# Mutations at the interface between a nanobody and an NTF2-like protein

## The target surface and the starting nanobody

The target was a nuclear transport factor 2 (NTF2) family protein from Planctomycetota, possibly one domain of a longer chain. The binder, a nanobody, covered a helical face carrying Arg87, Ser88, Glu91, Ala92 and Arg95 of the target, together with neighboring strand residues such as Leu70, Met80, Phe153 and Ala155. This surface mixes exposed charge with greasy patches.

Target sequence: MSTVTRRRWSLAAILCLGLLAAVSARGQSAADDAREQEVRDLIDRYFRTWSAQDIDRYGQCFAPQAVVQLVDAKGGLTTMPLGPFLRSQQEAQRRATAPMTETPESIAIRFDAKLAHALVYWKLVDGPRTEYGYDHFTFVRQDGKWRIAHLVFYAVSEAKPG

Starting nanobody sequence: QVQLAESGGGLVQPGGSLRLSCSASGGTDSILIMGWYRQAPGKQRELVASILFLPTDRTNYADSVKGRFTISRDNVEKRVYLEMNNLKPEDTAVYYCNAFAIDGDYWGQGTQVTVSS

In silico complex, binder last:
Amino acid sequence: MSTVTRRRWSLAAILCLGLLAAVSARGQSAADDAREQEVRDLIDRYFRTWSAQDIDRYGQCFAPQAVVQLVDAKGGLTTMPLGPFLRSQQEAQRRATAPMTETPESIAIRFDAKLAHALVYWKLVDGPRTEYGYDHFTFVRQDGKWRIAHLVFYAVSEAKPG
Amino acid sequence: QVQLAESGGGLVQPGGSLRLSCSASGGTDSILIMGWYRQAPGKQRELVASILFLPTDRTNYADSVKGRFTISRDNVEKRVYLEMNNLKPEDTAVYYCNAFAIDGDYWGQGTQVTVSS
């Protein structure tokens, strides 16, 4: 039996297996890129709608059952359902006397079997003042869309250390 | 329910100073924002200053009072202060304490501030 025939079949099988593995890896990498991009788009919309003071669209970033928690300077924890939280943000907007912009300075996203999590370091510009803080997001997928199910956040008094 | 008690109003000459105080009681853990509004005769009530408690204290001021008024708070007793300096006749109004809580909006009875020669 010619070793050439087995070699040609083996090379063709290796190329076919290599092409199938490359297609599978490319397909899985594209799916991973797509879901990461969906979560990044949601985080971007969260910050853009907040900065635009569009509480209705800001609220649409959340699951209706979402819970928001805030950590104060003494480590005290305040917990709100989404409704009260959105009302507090709307009232803060009504009282604002200068434009405020909040932007994500860094975003770290992780996925597991069901959920996504993001740690976001943000910068708030409020007239001449600049504030920093951290948002901890847990995301769920509902009806084909990622939504915020839980947010824990706090502010820091200075820019993050290096 | 949240209850607010104001003090510190009065009569003062132009350029003078006053310090308003507002103490909150009843259900104060639910308070998210406190502030001061004022209403002059024949005018709409207007925001003077506010302080958001969470995640950290964030203050806002009407343009007409920036640099002259300072809002601050005492976390232990849920009391807010309005330090008013370089007072002008146009600052004459009834000043109302306000607390925005998870369950609704609460108002004090008001304290008169009169700036006159």
């Amino acid at each position: 039996m010619s070793t050439v025939t087995r070699r040609r079949w083996s090379l063709a099988a290796i190329l076919c297996l290599g092409l199938l593995a490359a297609v599978s890896a490319r397909g899985q990498s594209a799916a991973d890129d797509a879901r990461e991009q969906e979560v990044r788009d949601l985080i971007d919309r969260y910050f853009r709608t907040w900065s635009a003071q569009d509480i209705d669209r800001y609220g649409q970033c959340f699951a209706p059952q979402a819970v928001v928690q805030l950590v104060d300077a003494k480590g005290g924890l305040t917990t709100m359902p989404l409704g009260p939280f959105l009302r507090s943000q709307q009232e803060a907007q009504r009282r604002a006397t200068a434009p405020m912009t909040e932007t994500p300075e860094s975003i770290a996203i992780r996925f597991d079997a069901k959920l996504a999590h993001a740690l976001v370091y943000w910068k708030l510009v409020d007239g001449p003042r600049t504030e920093y803080g951290y948002d901890h997001f847990t995301f769920v997928r509902q009806d084909g869309k990622w939504r915020i199910a839980h947010l824990v956040f706090y502010a820091v008094s200075e820019a993050k250390p290096g | 329910q949240v209850q607010l008690a104001e003090s510190g109003g009065g009569l003062v000459q132009p350029g003078g100073s006053l310090r308003l105080s507002c103490s909150a009681s009843g259900g104060t853990d639910s308070i998210l924002i406190m502030g001061w509004y004022r209403q002059a005769p024949g005018k709409q009530r207007e925001l003077v200053a506010s302080i958001l408690f969470l995640p950290t204290d964030r203050t806002n001021y009407a343009d007409s009072v920036k640099g002259r008024f300072t809002i601050s708070r005492d976390n232990v007793e849920k009391r807010v202060y309005l330090e008013m300096n370089n007072l002008k006749p146009e600052d004459t109004a009834v000043y109302y304490c306000n607390a925005f809580a998870i369950d609704g909006d609460y108002w004090g009875q008001g304290t008169q501030v009169t700036v006159s020669s």

Residues are numbered sequentially along each chain as shown. Every structure and every binding outcome here was computed, not measured, and awaits experimental testing.

In the starting model, binder Ile33, Leu47, Ser50 and Asn60 lay against target Arg95, while Asn98 hydrogen-bonded to it. Binder Phe100 covered Arg87, Ser88 and Glu91, and Leu32 and Ile102 met Met80. Each round below altered the parent, meaning the best design so far.

## Round 1: Ile102Tyr

Relative to the parent, Ile102Tyr seemed to strongly disfavor predicted complex formation, and the parent was retained. Ile102, in CDR3, had packed against target Met80 and Pro84. With Tyr102 the model gave no trustworthy placement, so its new contacts are unknown. A larger ring with a polar hydroxyl may have suited this small greasy site poorly.

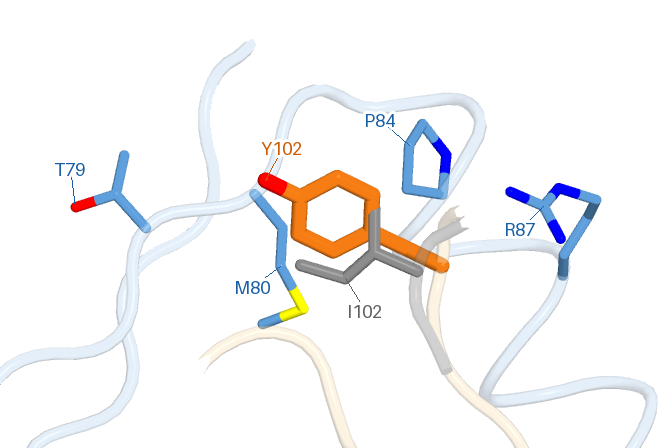
Close-up of Ile102Tyr, old side chain gray and new one orange, with target Thr79, Met80, Pro84 and Arg87 in blue. Each close-up shows one of several predicted models, with close polar atoms joined by dashes; the text goes by what most predictions agree on, which may be fewer bonds.

## Round 2: Ile33Glu + Pro55Val + Ile102Phe

For Ile33Glu + Pro55Val + Ile102Phe, the predicted outcome was a large loss of affinity, and the parent stood. Ile33 (CDR1) had rested on target Glu91, Ala92 and Arg95, Pro55 (CDR2) on Phe153, Tyr154 and Ala155, and Ile102 on Met80 and Pro84. No reliable placement emerged for the triple mutant. Bringing a negative charge near Glu91 was a plausible liability, but the three mutations cannot be separated.

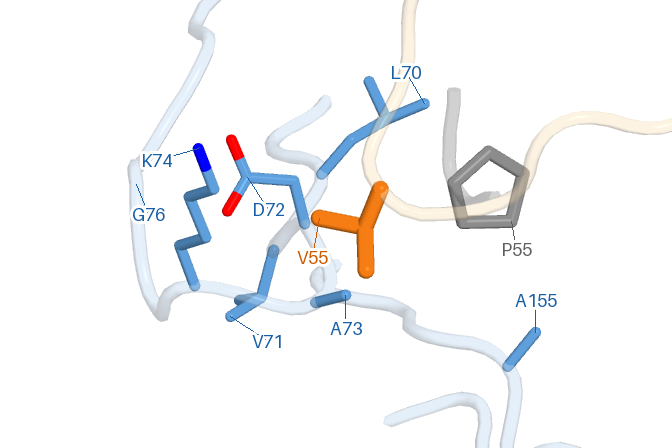
Close-up of Pro55Val, with the variant laid onto the earlier design's pose and target Leu70, Val71, Asp72, Ala73, Lys74, Gly76 and Ala155 drawn.

## Round 3: Leu32Asp

Per the model, binding after Leu32Asp moved sharply downward relative to the parent, which was kept. Leu32, in CDR1, had made hydrophobic contact with target Met80. The position of Asp32 could not be modelled with confidence. The likely reason is that a charged carboxylate gains nothing from a greasy methionine and pays to shed its water.

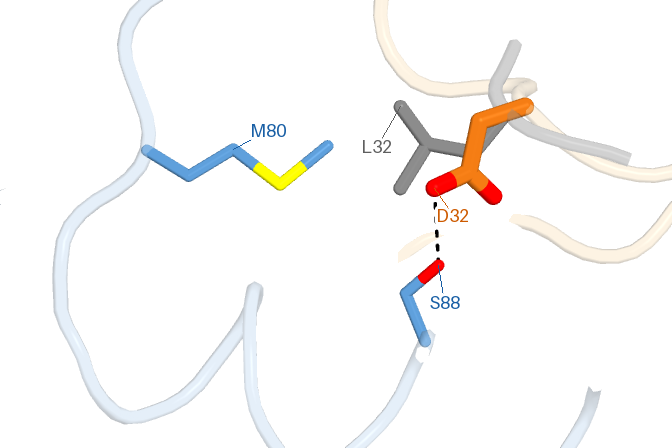
Close-up of Leu32Asp, with target Met80 and Ser88 drawn.

## Round 4: Phe100Ser

One mutation was made to the binder, Phe100Ser, and the predicted outcome for binding was a steep decline; the parent did not change. Phe100, in CDR3, had spread across target Arg87, Ser88 and Glu91. The serine variant had no dependable pose. Serine is small and polar, so the loss of a broad aromatic surface probably mattered.

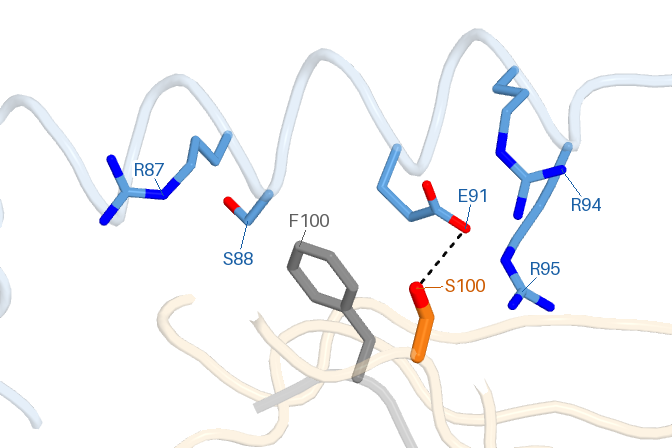
Close-up of Phe100Ser, with target Arg87, Ser88, Glu91, Arg94 and Arg95 drawn.

## Round 5: Asp105Glu

Relative to the parent, Asp105Glu seemed to favor predicted complex formation, and the mutant became the new parent. Asp105, in CDR3, had only grazed target Arg95. Glu105 formed a salt bridge with Arg95, although it also sat near the like-charged Glu91. Elsewhere, binder Arg58 gained a salt bridge with target Asp126. Glutamate's longer side chain probably let the same negative charge engage Arg95 more fully.

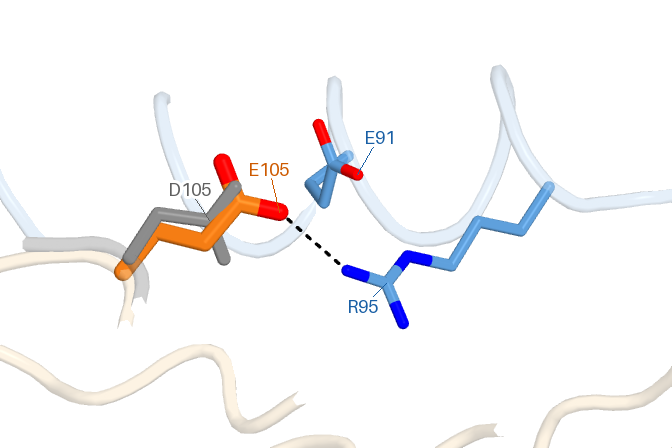
Close-up of Asp105Glu, with target Glu91 and Arg95 drawn.

## Round 6: Arg58Ser

For Arg58Ser, the predicted outcome was a large loss of affinity, so the parent was retained. Arg58, in CDR2, had bridged target Asp126 and Glu131 while lying near the like-charged Arg129. Ser58 kept only a hydrogen bond to Asp126. Pro55 gained contact with Trp122 and Thr56 with Glu131, whereas Leu54 let go of Asp72 and Thr78. Removing the positive charge that faced two acids is the simplest explanation.

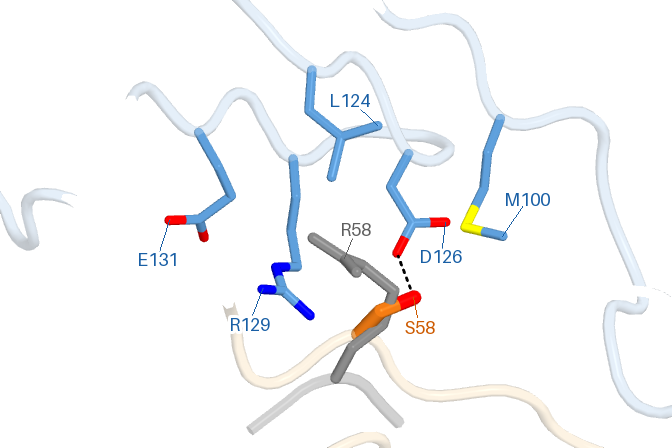
Close-up of Arg58Ser, with target Met100, Leu124, Asp126, Arg129 and Glu131 drawn.

## Round 7: Thr56Asn

Per the model, binding after Thr56Asn moved upward relative to the parent, and the mutant replaced it. Thr56, in CDR2, had hydrogen-bonded to target Glu131 and packed against Ala155. Asn56 kept the contact with Ala155 but lost the hydrogen bond. On paper that is a poorer set of contacts, so they do not explain the predicted gain.

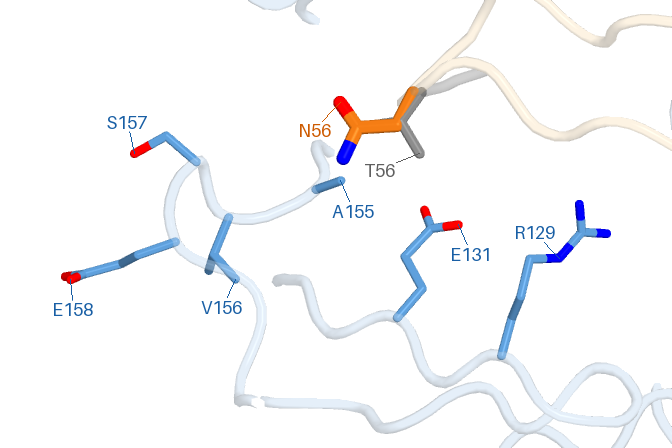
Close-up of Thr56Asn, with target Arg129, Glu131, Ala155, Val156, Ser157 and Glu158 drawn.

## Round 8: Leu32Asn + Asn56Ser + Ile102Phe

Three mutations were made together, Leu32Asn + Asn56Ser + Ile102Phe, and the predicted outcome for binding was a severe decline; the parent stayed in place. Asn32 exchanged Leu32's packing on target Met80 for a hydrogen bond to Ser88. Ser56 gave up Ala155 for a hydrogen bond to Glu131, while Phe102 still met Met80 and Pro84. Leu52 gained Ala92 and Pro55 gained Trp122, but Leu54 lost Asp72 and Thr78. Swapping greasy contact for polar contact may have been costly, though no single mutation can be blamed.

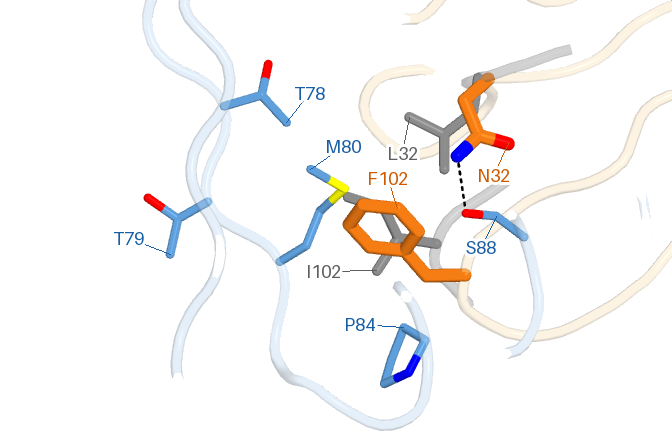
Close-up of Ile102Phe and Leu32Asn, with target Thr78, Thr79, Met80, Pro84 and Ser88 drawn.

## Round 9: Leu54Ile

Relative to the parent, Leu54Ile seemed to disfavor predicted complex formation, by a plain margin, and was not carried forward. Leu54, in CDR2, had touched target Leu70, Asp72 and Thr78; Ile54 held only Leu70. Binder Leu52 gained contact with Ala92. The two side chains are equally greasy, so the difference in branching probably altered the fit.

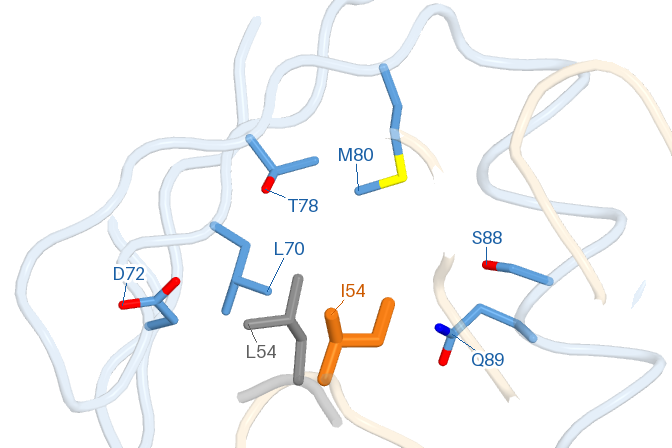
Close-up of Leu54Ile, with target Leu70, Asp72, Thr78, Met80, Ser88 and Gln89 drawn.

## Round 10: Ile33Tyr + Pro55Ser + Ile102Thr

For Ile33Tyr + Pro55Ser + Ile102Thr, the predicted outcome was a large loss of affinity, leaving the parent as it was. The parent's Ile33 had lain on target Glu91, Ala92 and Arg95, its Pro55 on Phe153, Tyr154 and Ala155, and its Ile102 on Met80 and Pro84. The triple mutant could not be placed reliably. All three substitutions introduced a hydroxyl at a nonpolar contact, a plausible but unseparated cause.

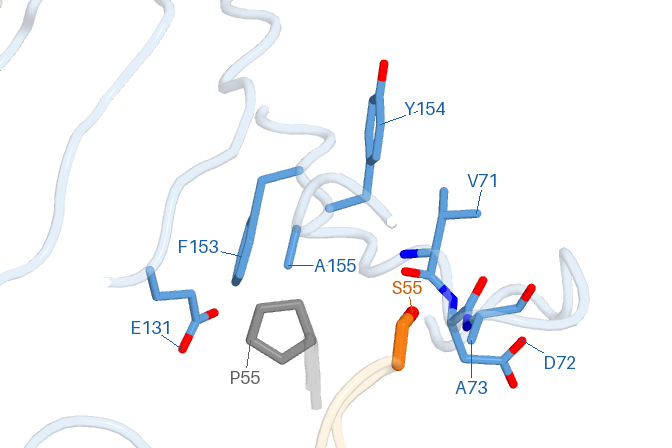
Close-up of Pro55Ser, with the variant laid onto the earlier design's pose and target Val71, Asp72, Ala73, Glu131, Phe153, Tyr154 and Ala155 drawn.

## Round 11: Pro55Ala + Asn98Asp + Ile102Leu

Per the model, binding after Pro55Ala + Asn98Asp + Ile102Leu moved upward relative to the parent, and the triple mutant took over that role. Asp98, in CDR3, turned Asn98's hydrogen bond with target Arg95 into a salt bridge. Leu102 kept Met80 but not Pro84, and Ala55 retained only a marginal contact with Glu131. Binder Tyr37 gained a hydrogen bond to Arg94, Ser50 one to Arg95, and Leu52 packing on Ala92, while Leu54 lost Leu70, Asp72 and Thr78. The added negative charge facing Arg95 may have helped, but this round alone cannot assign the credit.

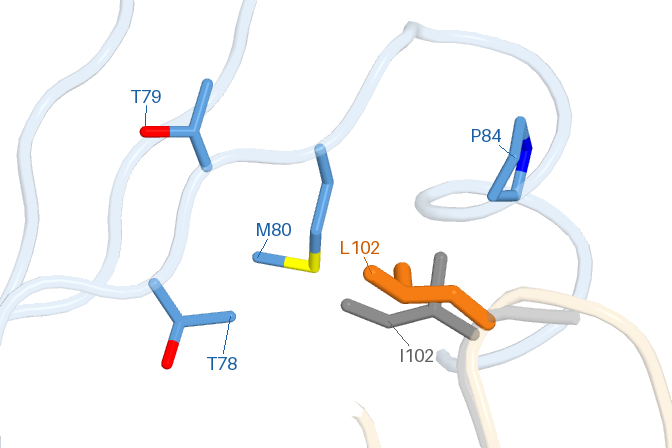
Close-up of Ile102Leu, with target Thr78, Thr79, Met80 and Pro84 drawn.

## Round 12: Ile33Val

A single mutation was made, Ile33Val, and the predicted outcome for binding was a marked decline; the parent was unchanged. Ile33 had covered target Glu91, Ala92 and Arg95, whereas Val33 reached only Arg95. Leu32 also lost Met80, while Arg58 gained packing on Arg129. Valine is one methylene smaller, which probably left the helix less well covered.

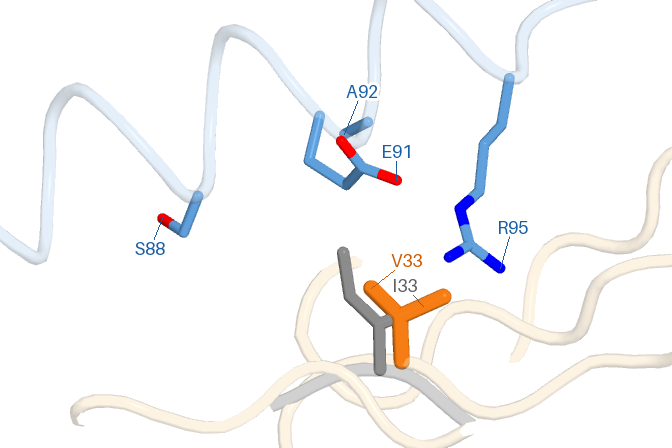
Close-up of Ile33Val, with target Ser88, Glu91, Ala92 and Arg95 drawn.

## Round 13: Met34Pro

Relative to the parent, Met34Pro seemed to strongly disfavor predicted complex formation, and it was set aside. Met34, in CDR1, had made only a marginal contact with target Arg95, and Pro34 made no lasting one. Arg58 gained packing on Arg129. So small a change in contacts does not account for the loss; proline's rigid backbone may instead have disturbed the binder's own structure.

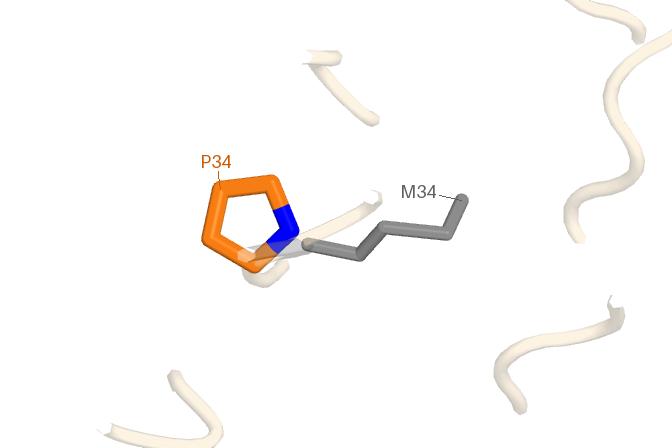
Close-up of Met34Pro, with the old binder laid onto the new pose and no target residue close enough to be drawn.

## Round 14: Asp98Thr

For Asp98Thr, the predicted outcome was a large loss of affinity, and the parent remained. Asp98's salt bridge with target Arg95 became a hydrogen bond from Thr98, and Ser50 lost its own hydrogen bond to Arg95. Leu54 regained Leu70, while the Asn56 side chain left Ala155 and hydrogen-bonded to the backbone of Val156. Losing the negative charge opposite Arg95 is the likeliest reason.

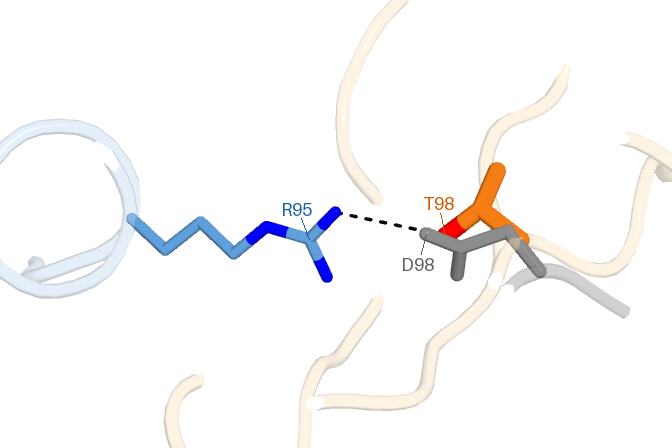
Close-up of Asp98Thr, with target Arg95 drawn.

## Round 15: Gly35Asn + Phe53Asp + Leu54Met

Per the model, binding after Gly35Asn + Phe53Asp + Leu54Met moved sharply downward relative to the parent, which was retained. All three positions had been peripheral: Gly35 (CDR1) brushed target Arg95, Phe53 (CDR2) Leu70, and Leu54 Leu70, Ser88, Gln89 and Phe153. The mutant had no credible placement. Putting a charge near Leu70 may have hurt, but the contributions cannot be told apart.

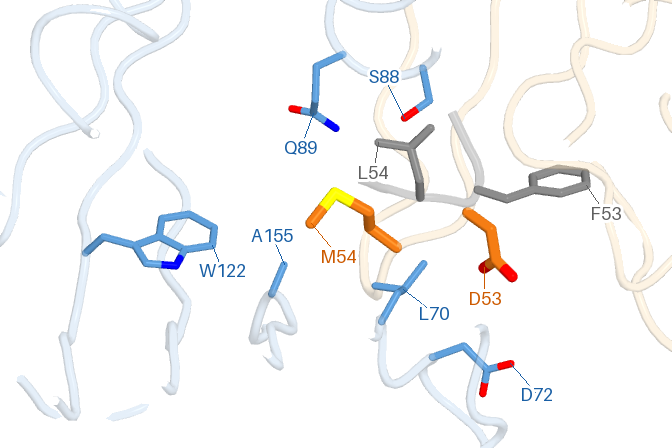
Close-up of Leu54Met and Phe53Asp, with the variant laid onto the earlier design's pose and target Leu70, Asp72, Ser88, Gln89, Trp122 and Ala155 drawn.

## Round 16: Phe100Asp

The binder was given one mutation, Phe100Asp, and the predicted outcome for binding was a heavy decline; the parent was kept. Phe100 had covered target Arg87, Ser88 and Glu91. Asp100 formed a salt bridge with Arg87 and still touched Glu91, and the backbone of Ala101 hydrogen-bonded to Arg87. Leu54 regained Leu70, but Ser50 lost its hydrogen bond to Arg95. The new salt bridge apparently did not repay the lost aromatic surface.

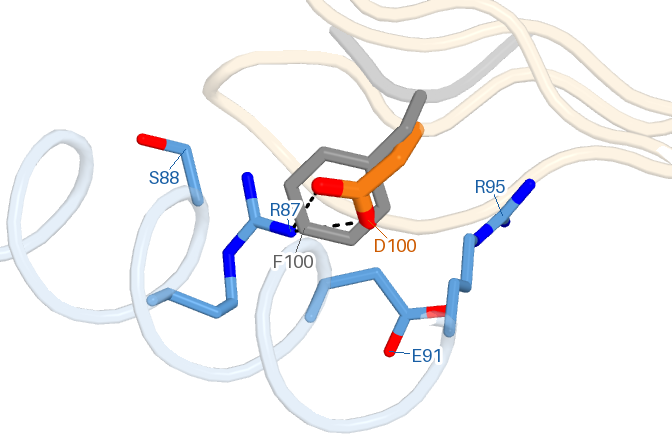
Close-up of Phe100Asp, with target Arg87, Ser88, Glu91 and Arg95 drawn.

## Round 17: Leu32Ile + Leu52Thr + Phe53Trp

Relative to the parent, Leu32Ile + Leu52Thr + Phe53Trp seemed to strongly disfavor predicted complex formation, and the parent was not replaced. Ile32 packed on target Ser88 instead of Met80, Thr52 only skimmed Ala92, where Leu52 had packed, and Trp53 stayed as marginal near Leu70 as Phe53. Ser50 lost its hydrogen bond to Arg95, though Asn60 gained packing on Ala96 and a hydrogen bond to the backbone of Thr97. Weaker hydrophobic contact may be responsible, with the shares unresolved.

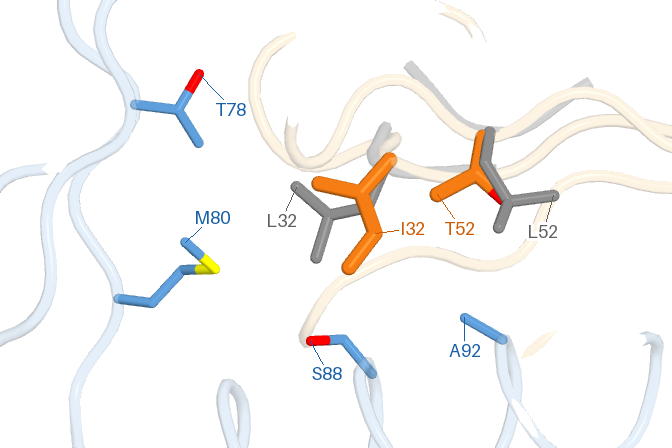
Close-up of Leu32Ile and Leu52Thr, with target Thr78, Met80, Ser88 and Ala92 drawn.

## The final design

The best design overall was the parent established in round 11, carrying Thr56Asn, Pro55Ala, Asn98Asp, Ile102Leu and Asp105Glu. It was predicted to bind far better than the starting nanobody, through a confidently modelled interface.

Final nanobody sequence: QVQLAESGGGLVQPGGSLRLSCSASGGTDSILIMGWYRQAPGKQRELVASILFLANDRTNYADSVKGRFTISRDNVEKRVYLEMNNLKPEDTAVYYCDAFALDGEYWGQGTQVTVSS

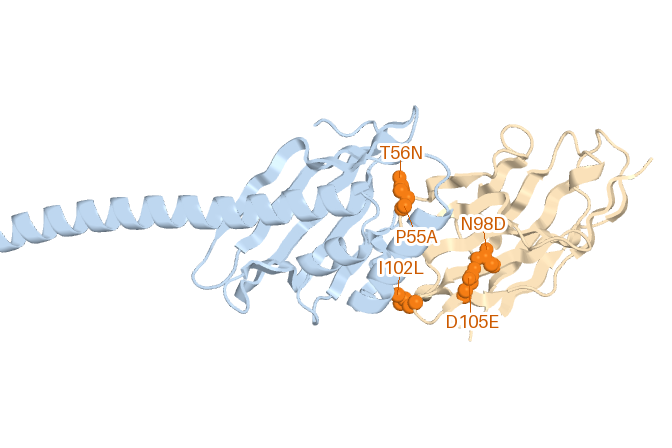
The whole final complex, target pale blue and binder pale orange, with side chains that differ from the start shown as orange spheres.

## What this target wants from a binder

The predictions favored negative charge around target Arg95. Glutamate at binder position 105 outranked aspartate when tested alone. At position 98, aspartate arrived in a favorable trio, and its replacement by threonine was strongly disfavored. On the opposite side, position 58 called for arginine, facing Asp126 and Glu131.

Between these charges, the helix and Met80 wanted well-fitted hydrophobic side chains. Position 100 needed phenylalanine, since neither serine nor aspartate sufficed. Position 33 favored isoleucine, with even valine falling well short. Leucine served best at 32, where aspartate failed alone and asparagine and isoleucine appeared only in unfavorable combinations. Position 102 accepted isoleucine or, in combination, leucine; tyrosine was disfavored alone, and phenylalanine and threonine only within groups.

Other lessons are less certain. Asparagine outranked threonine at 56 for no visible reason. Leucine outranked isoleucine at 54, yet the best design lost most of leucine's packing there. Alanine at 55 was accepted only as part of a trio. The predictions advise against proline at 34, and against trading the greasy contacts at 32 or 100 for polar ones, even when a new hydrogen bond or salt bridge appears in return.